Side-chain swaps in a minibinder against a Rhodococcus transglycosylase SLT domain-containing protein

The binder covers a patch of short helices and loops on a Rhodococcus transglycosylase SLT domain-containing protein. The patch combines aromatic and small nonpolar side chains with polar groups and exposed backbone. All structures and binding effects here are computed, and only experiments could confirm them.

Target sequence: MGDHADLAAGQIPPEFEKWLPLSAAQCRELCPAILAAQLKQESGFTVGLTSPSGAQGYAQFLPGTWASYGYPVDEAGQVTGPAGAGDPNDVGDAVMAQGRYNCAVADTLRPGIESGAISGDPVALMLAGYNAGPGAVQQFGGTPPYAETQNYVTTITGTAAAYDLAR

Starting binder, 64 residues: MKKISKEEAIKILKKAIEESGRFKSAFEYFLKAVEETDDDEELQKIWEDFYKIFGGNPDNIILQ

Modelled complex:
């Protein structure tokens, strides 16, 4: 049955299934369940969303962030064009960019986590940085005390546990 | 960095809350922190933190 053992069948739209493990492989902090839970929170897997603040697509990227991380990818997840040229409403482009930005956030936070300047679980801190910006995580030394960010982290980690059905 | 008055900080944060969807929760946090402090040194530290987080963010230009 392939590499879907840590995700519940039928809870994730089929078109996302191949992309989750490909994107999760981009760094150690990611797994398919976390990416799926994050997509559910950001867009509910809904195509074509634009938030009032301008966040776009399946992973709800702001345009400036998309310009840096939004690469077009082929069926194998390999980059085929420059940053920003991807389509935030294309599943492959969006999910690969989602992993890419999460991993960049994790990389930015890692020195502070290792030194003890930032307290918390590295996956939770990565999610907080995706939502609030890694600078806010660095400034507060942990998940920022913003109600939205606290809820974002709690909801995603809780949903990911539900997706992770080992038995 | 120029000092901010409590009245000016509240005005800026209330306007930011009205205009922002994505960072509204963050602005509400800073507004509460500013409203609850009576100490000018604490106010300036709160404002410095806010500026460090948002003043250099190219995706969200709130301080104009």
């Amino acid at each position: 049955m392939g590499d879907h053992a840590d995700l519940a069948a039928g809870q994730i739209p089929p078109e996302f299934e191949k992309w989750l493990p490909l994107s999760a492989a981009q760094c150690r902090e990611l797994c398919p369940a976390i990416l799926a839970a994050q997509l559910k929170q950001e867009s509910g897997f809904t195509v074509g969303l634009t938030s009032p603040s301008g966040a776009q697509g399946y992973a709800q990227f702001l345009p400036g962030t998309w310009a840096s991380y939004g690469y077009p990818v082929d069926e194998a997840g390999q980059v085929t064009g420059p940053a920003g040229a991807g389509d935030p409403n294309d599943v492959g482009d969006a999910v690969m960019a989602q992993g890419r930005y999460n991993c960049a956030v994790a990389d930015t936070l890692r020195p502070g986590i290792e030194s003890g300047a930032i307290s918390g679980d590295p996956v939770a801190l990565m999610l907080a940085g995706y939502n609030a910006g890694p600078g806010a995580v660095q400034q507060f030394g942990g998940t920022p005390p913003y109600a939205e960010t606290q809820n974002y982290v709690t909801t995603i980690t809780g949903t990911a546990a539900a997706y992770d059905l080992a038995r | 960095m120029k000092k901010i008055s409590k009245e000016e900080a509240i005005k800026i944060l209330k306007k930011a809350i009205e205009e922002s969807g994505r960072f509204k929760s963050a602005f509400e946090y800073f507004l509460k922190a500013v409203e609850e402090t009576d100490d000018d040194e604490e106010l300036q530290k709160i404002w410095e933190d806010f500026y460090k987080i948002f003043g250099g963010n190219p995706d969200n230009i709130i301080l104009q």

Each candidate is compared with the parent sequence, the best design up to that point. Swaps are always in the binder, and the residues they touch belong to the target.

The first candidate changes serine 25 to lysine. This second-helix serine lies against Glu148 and hydrogen-bonds to the backbone of Ala147 and Glu148. Predicted binding trails that of the parent sequence, and no reliable pose emerges. Lysine is probably too long to reproduce those close bonds, despite the acidic neighbor.

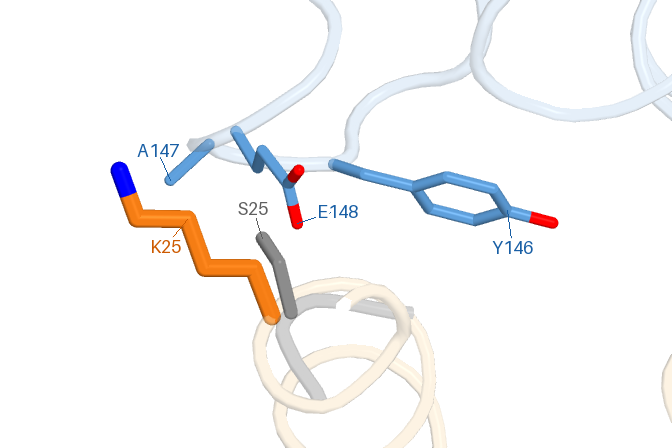
Serine 25 to lysine, overlaid on the parent pose near Tyr146, Ala147 and Glu148, with the old side chain gray, the new one orange and target residues blue. Only one of the repeated predictions is pictured each time, with dashes for its possible hydrogen bonds; the description keeps to bonds found in a majority of the models.

Also in the second helix, tyrosine 29 to tryptophan replaces a ring resting on Phe140, Pro145 and Tyr146. Once it is introduced, the modelled interaction strengthens greatly, and the swap is carried forward. Tryptophan keeps all three partners, and its broader ring plausibly covers them better. Elsewhere, binder Phe23 reaches Leu62, and binder Asp59 hydrogen-bonds to the Thr65 backbone.

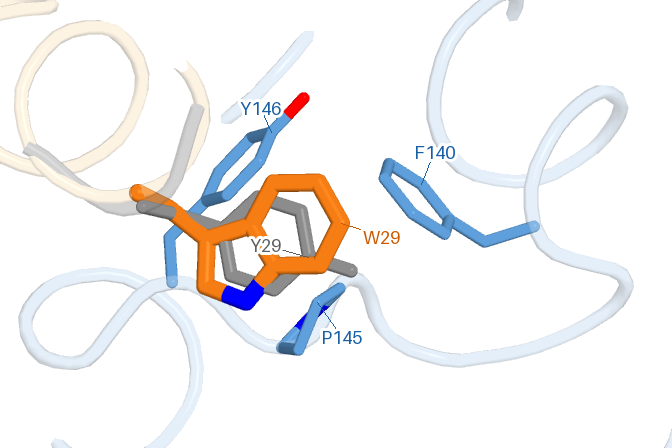
Tyrosine 29 to tryptophan, with Phe140, Pro145 and Tyr146.

The next candidate pairs glycine 21 to lysine with phenylalanine 23 to tyrosine. In this loop, the glycine grazes Ser53 and Glu148, while the phenylalanine contacts Leu62. The pair leaves a far weaker predicted binder, with no dependable placement. Lost glycine flexibility or a poorly accommodated hydroxyl could be responsible.

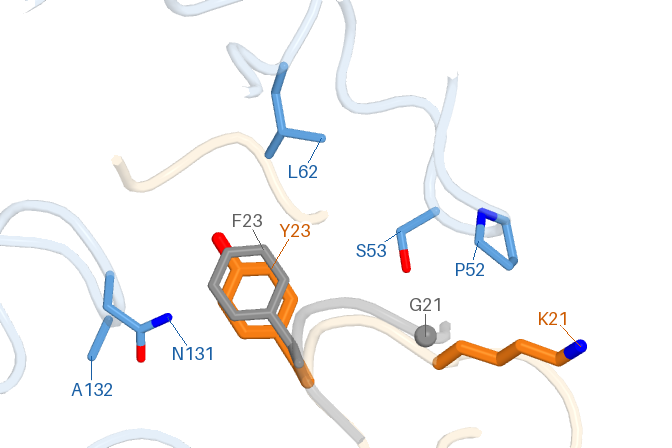
Glycine 21 to lysine and phenylalanine 23 to tyrosine, with Pro52, Ser53, Leu62, Asn131 and Ala132.

In the third helix, aspartate 49 to isoleucine removes a side chain that touches and hydrogen-bonds to Gln139. Computed binding is enhanced, and this becomes the parent sequence. Isoleucine sits against Phe140 instead, suggesting that nonpolar cover for this ring is worth more than the polar bond. The gain comes even though binder Phe23 and Asp59 leave Leu62, and Asp59 loses a bond to the Gly64 backbone.

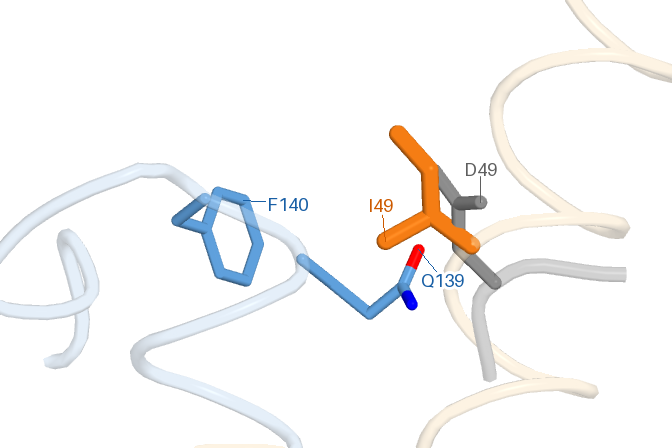
Aspartate 49 to isoleucine, with Gln139 and Phe140.

Arginine 22 to serine comes with phenylalanine 54 to tryptophan. The loop arginine leans on Leu62 and hydrogen-bonds to the Tyr130 backbone, whereas the phenylalanine only brushes Tyr146. Predicted binding falls far below the parent's, and the pose is unresolved. Serine lacks arginine's reach, and tryptophan may crowd the third helix, but their effects cannot be separated.

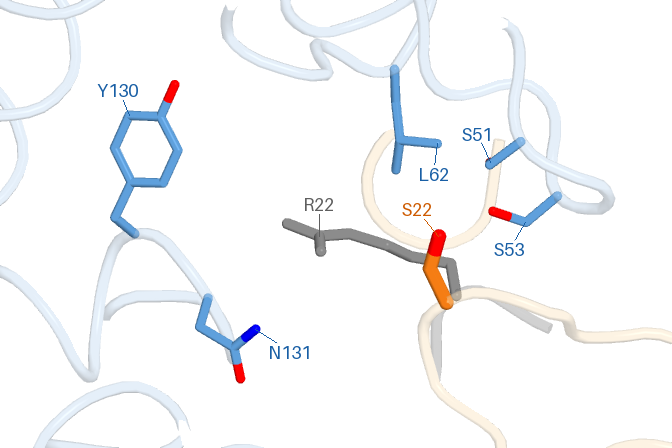
Arginine 22 to serine, overlaid on the parent pose near Ser53, Leu62, Tyr130 and Asn131.

Another candidate combines glycine 21 to arginine, at a position skimming Ser53, with tryptophan 29 to tyrosine, over Phe140, Pro145 and Tyr146. With both introduced, the modelled interaction weakens. Arginine meets Pro52, and tyrosine retains the same three partners. Reversing the earlier ring enlargement is the likely cost, although the arginine may contribute.

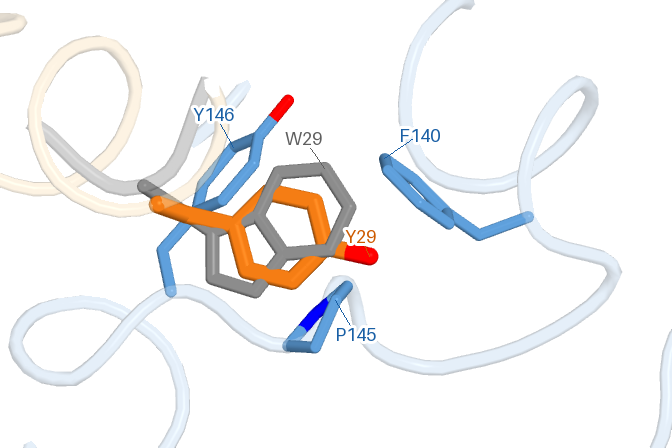
Tryptophan 29 to tyrosine, with Phe140, Pro145 and Tyr146.

Isoleucine 53 to phenylalanine alters a third-helix residue nestled against Ala136, Gln139 and Phe140. The swap leaves a much weaker binder by prediction, without a credible pose. Both side chains are hydrophobic, so shape is the likely issue: a rigid ring may not fit so close to the target helix.

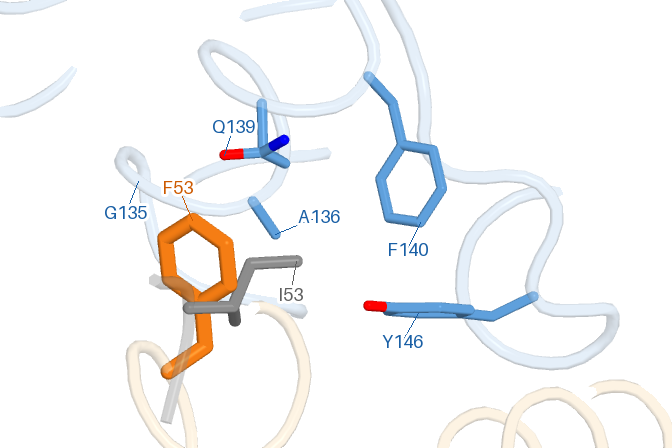
Isoleucine 53 to phenylalanine, with Gly135, Ala136, Gln139, Phe140 and Tyr146.

Arginine 22 to histidine is tested alongside leucine 63 to histidine. The arginine engages Leu62 and the Tyr130 backbone, while the fourth-helix leucine has no lasting target contact. Expected binding is sharply diminished, and the binder's position is uncertain. A short histidine probably cannot span the arginine's contacts, though losing the leucine could also disturb the binder's fold.

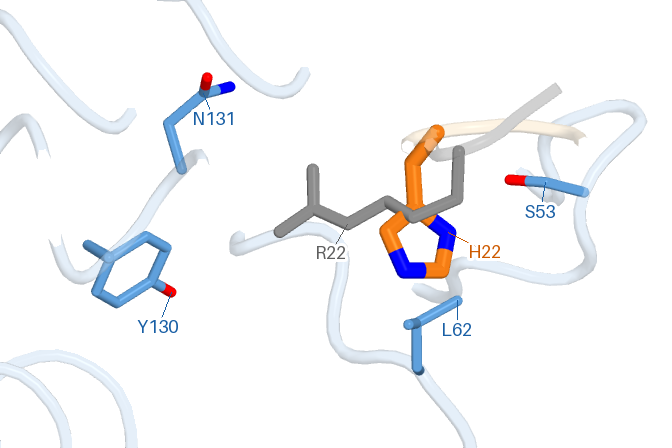
Arginine 22 to histidine, overlaid on the parent pose near Ser53, Leu62, Tyr130 and Asn131.

One candidate joins arginine 22 to glutamate, serine 25 to aspartate, lysine 52 to arginine and isoleucine 53 to proline. The original residues contact, respectively, Leu62 and Tyr130; Ala147 and Glu148; Gln139; and Ala136, Gln139 and Phe140. Predicted binding trails the parent's by a wide margin, with no settled pose. Aspartate may repel Glu148 and proline may break the third helix, but no single cause is established.

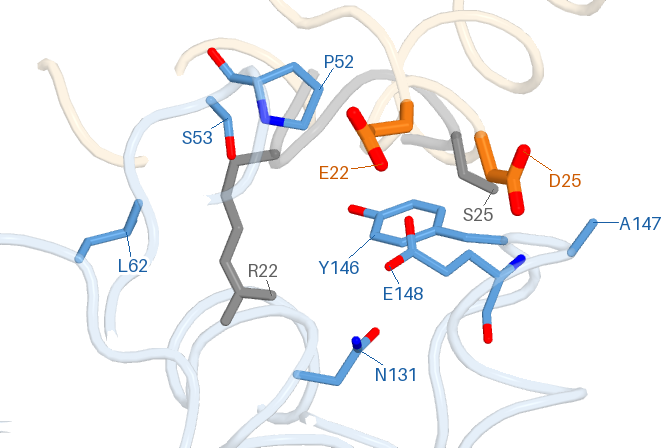
Arginine 22 to glutamate and serine 25 to aspartate, overlaid on the parent pose near Leu62, Ala147 and Glu148.

A nonpolar set comprises phenylalanine 23 to valine, alanine 26 to leucine, tryptophan 29 to phenylalanine and isoleucine 53 to valine. The phenylalanine now lightly touches Asn131 and Ala132, the alanine abuts Tyr146, and the tryptophan and isoleucine flank Phe140. Once these are introduced, the computed interaction weakens severely, and no trustworthy complex forms. Three smaller side chains may leave gaps while leucine crowds Tyr146.

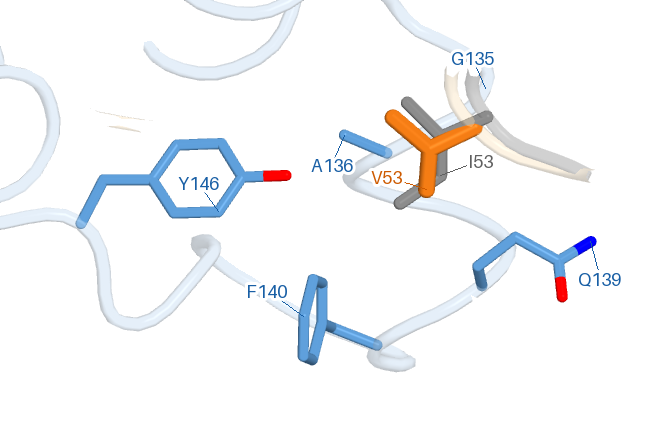
Isoleucine 53 to valine, overlaid on the parent pose near Ala136, Gln139, Phe140 and Tyr146.

Arginine 22 to leucine, on its own, replaces the residue bridging Leu62 and the Tyr130 backbone. It leaves a weaker predicted binder in a shifted pose. Leucine contacts Ser53 and Leu62 and bonds to Ser53 through its backbone, while binder Phe23 settles on Ala132. These contacts apparently do not make up for arginine's long, hydrogen-bonding side chain.

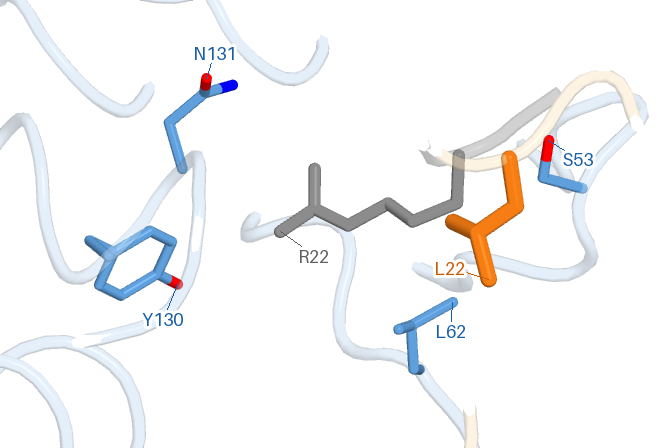
Arginine 22 to leucine, with Ser53, Leu62, Tyr130 and Asn131.

Alanine 16 to leucine accompanies lysine 52 to asparagine. The first-helix alanine is off the interface, and the lysine lies along Gln139. Modelled binding is enhanced, and both swaps are retained. Asparagine keeps that contact and adds a hydrogen bond to Gln139, as suits two amides. This is a plausible source of the gain, although leucine, still off the target, might help the binder's own packing.

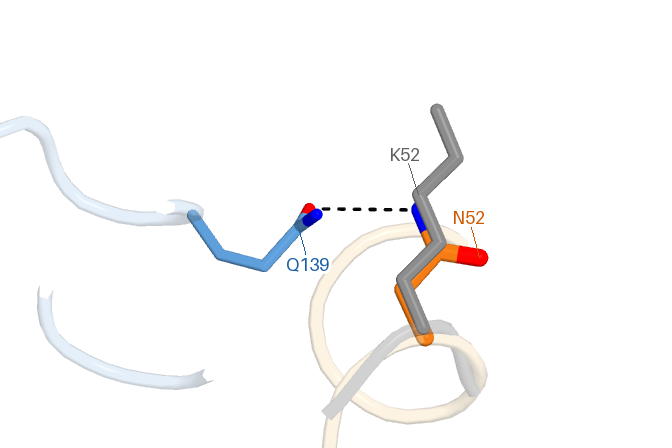
Lysine 52 to asparagine, with Gln139.

Glycine 21 to lysine is now tested alone, at the loop position just touching Ser53. Predicted binding resembles that of the parent sequence, which stays unchanged. Lysine bonds to Ser53 through its backbone, but binder Arg22 loses a bond to the Asn131 backbone, so the two may cancel. This tolerance points toward Tyr23 as the problem in the earlier pairing, albeit in a different parent.

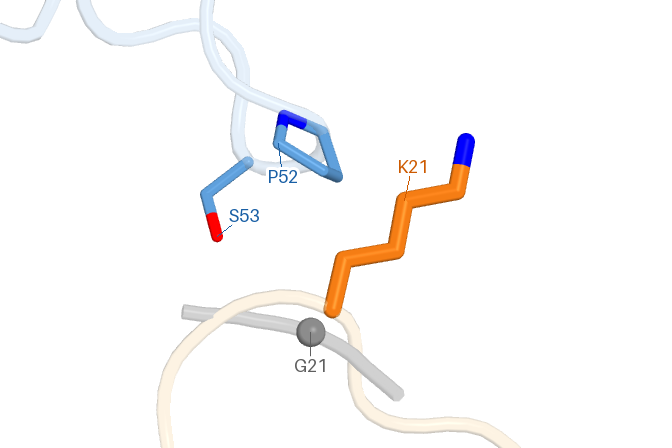
Glycine 21 to lysine, with Pro52 and Ser53.

Isoleucine 53 to tryptophan revisits the contact with Ala136, Gln139 and Phe140. Once it is introduced, the expected interaction weakens drastically, and the binder finds no convincing position. As with phenylalanine, the space appears too confined for an aromatic ring.

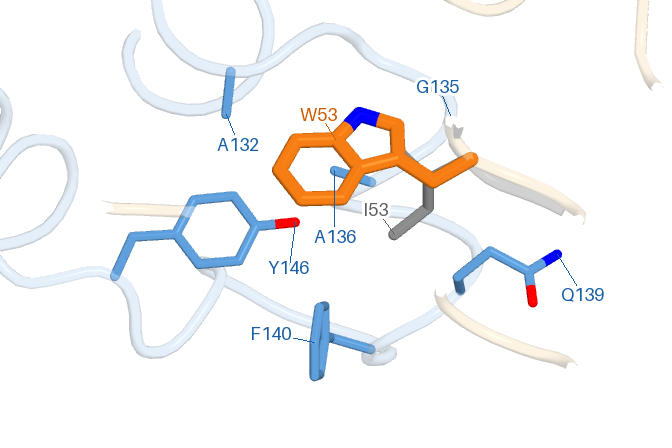
Isoleucine 53 to tryptophan, overlaid on the parent pose near Ala136, Gln139, Phe140 and Tyr146.

The next candidate brings together lysine 2 to glutamate, glutamate 18 to lysine, glycine 21 to lysine and asparagine 60 to glutamate. Only the glycine touches the target consistently, and then faintly, at Ser53. The set leaves a stronger predicted binder and is adopted whole. The pose shifts, and binder Lys21 gains a backbone bond to Ser53, while binder Arg22 loses its bonds to Ser53 and Asn131. The other three remain off the target. The contacts do not explain the gain, particularly since the lysine 21 swap alone made little difference.

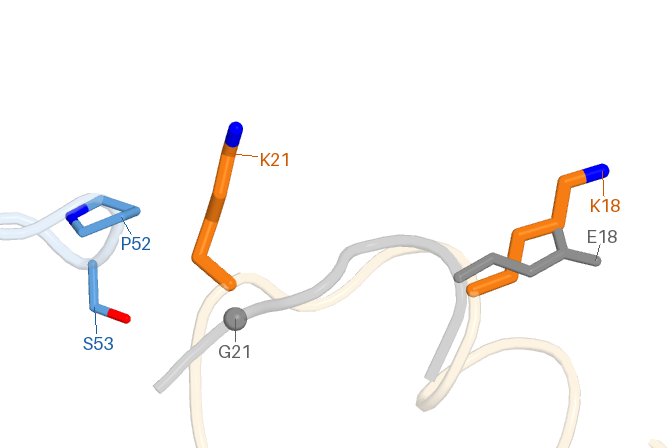
Glycine 21 to lysine and glutamate 18 to lysine, with Pro52 and Ser53.

Arginine 22 to leucine returns with isoleucine 49 to valine, isoleucine 53 to phenylalanine and phenylalanine 54 to tyrosine. The arginine rests on Ser53 and Leu62, both isoleucines meet Phe140, and the phenylalanine grazes Tyr146. Computed binding is greatly diminished, with no reliable arrangement. The swaps at 22 and 53 were each unfavorable alone and probably remain so.

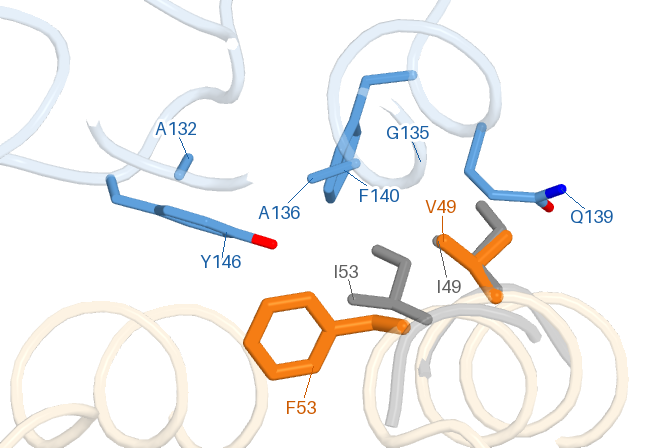
Isoleucine 53 to phenylalanine and isoleucine 49 to valine, overlaid on the parent pose near Ala136, Gln139 and Phe140.

Phenylalanine 30 to tryptophan enlarges a second-helix ring that contacts Phe140 and Tyr146. Predicted binding falls far short of the parent's, and the pose is undetermined. Unlike neighboring position 29, this site seems to have no room for the larger ring.

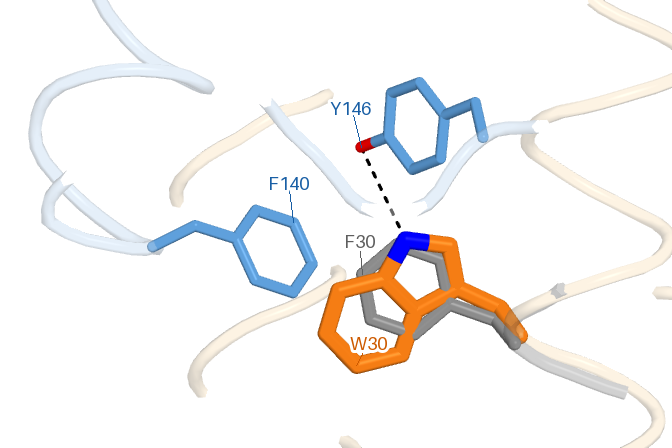
Phenylalanine 30 to tryptophan, with Phe140 and Tyr146.

A further candidate combines lysine 21 to methionine, alanine 26 to leucine, isoleucine 53 to lysine and phenylalanine 54 to isoleucine. The lysine's backbone bonds to Ser53, the alanine and, marginally, the phenylalanine touch Tyr146, and the isoleucine meets Ala136, Gln139 and Phe140. With these introduced, the modelled interaction weakens steeply, leaving no clear pose. Burying a charge at 53 and crowding Tyr146 are both possible causes.

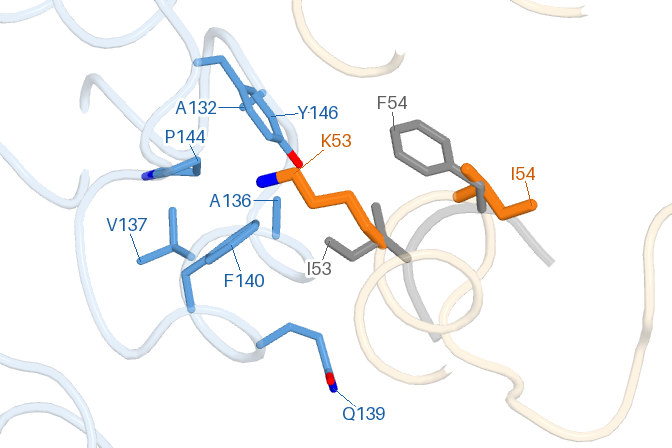
Isoleucine 53 to lysine and phenylalanine 54 to isoleucine, overlaid on the parent pose near Ala136, Phe140 and Tyr146.

Isoleucine 49 to methionine is paired with isoleucine 53 to tyrosine. Both isoleucines contact Phe140, and the second also meets Ala136 and Gln139. The pair leaves a far weaker predicted binder that cannot be placed with confidence. Another ring at 53 is the likelier culprit, although methionine's effect is not isolated.

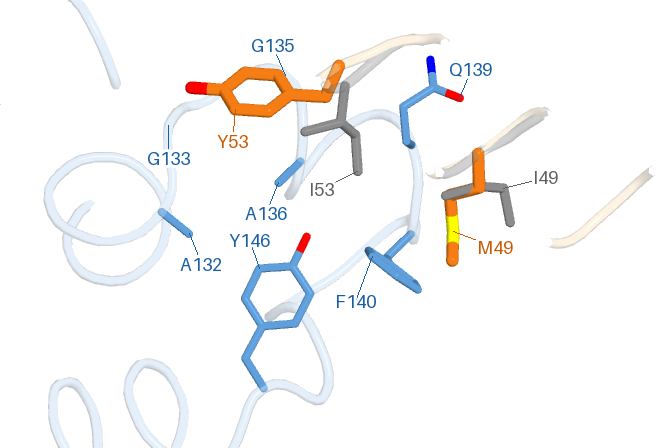
Isoleucine 53 to tyrosine and isoleucine 49 to methionine, overlaid on the parent pose near Ala136, Gln139 and Phe140.

The best design carries Glu2, Leu16, Lys18, Lys21, Trp29, Ile49, Asn52 and Glu60. It is predicted to bind far better than the starting binder, through a confidently modelled interface.

Final sequence: MEKISKEEAIKILKKLIKESKRFKSAFEWFLKAVEETDDDEELQKIWEIFYNIFGGNPDEIILQ

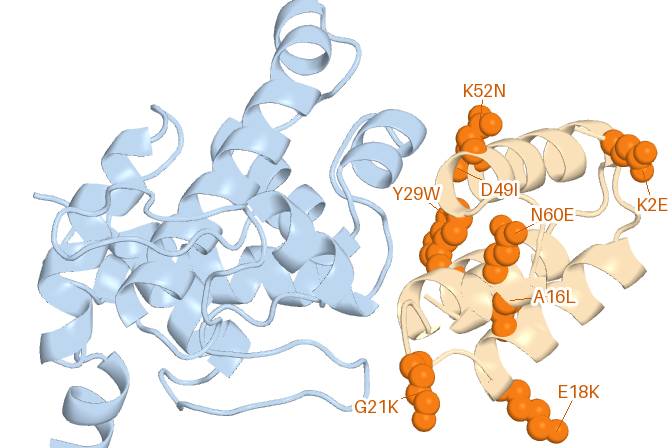
The final complex, with the target pale blue, the binder pale orange and side chains that differ from the start as orange spheres.

The predictions favor closely fitted nonpolar cover around the target's Phe140, Pro145 and Tyr146. On the binder, this means tryptophan at 29, phenylalanine at 30 and isoleucine at 49 and 53, with a small alanine at 26, whose enlargement was tested only in combinations. Around that center, they favor binder Ser25 against the backbone of the target's Ala147 and Glu148, binder Asn52 paired with the target's Gln139, and binder Arg22 along the target's Ser53 and Leu62. Binder position 21 tolerates lysine.

They argue against aromatic rings at binder position 53, tryptophan at 30, lysine at 25 and shorter replacements for the arginine at 22. Added bulk appears useful at position 29, but at 30 and 53 the fit of the existing side chain seems to matter more than extra hydrophobic surface.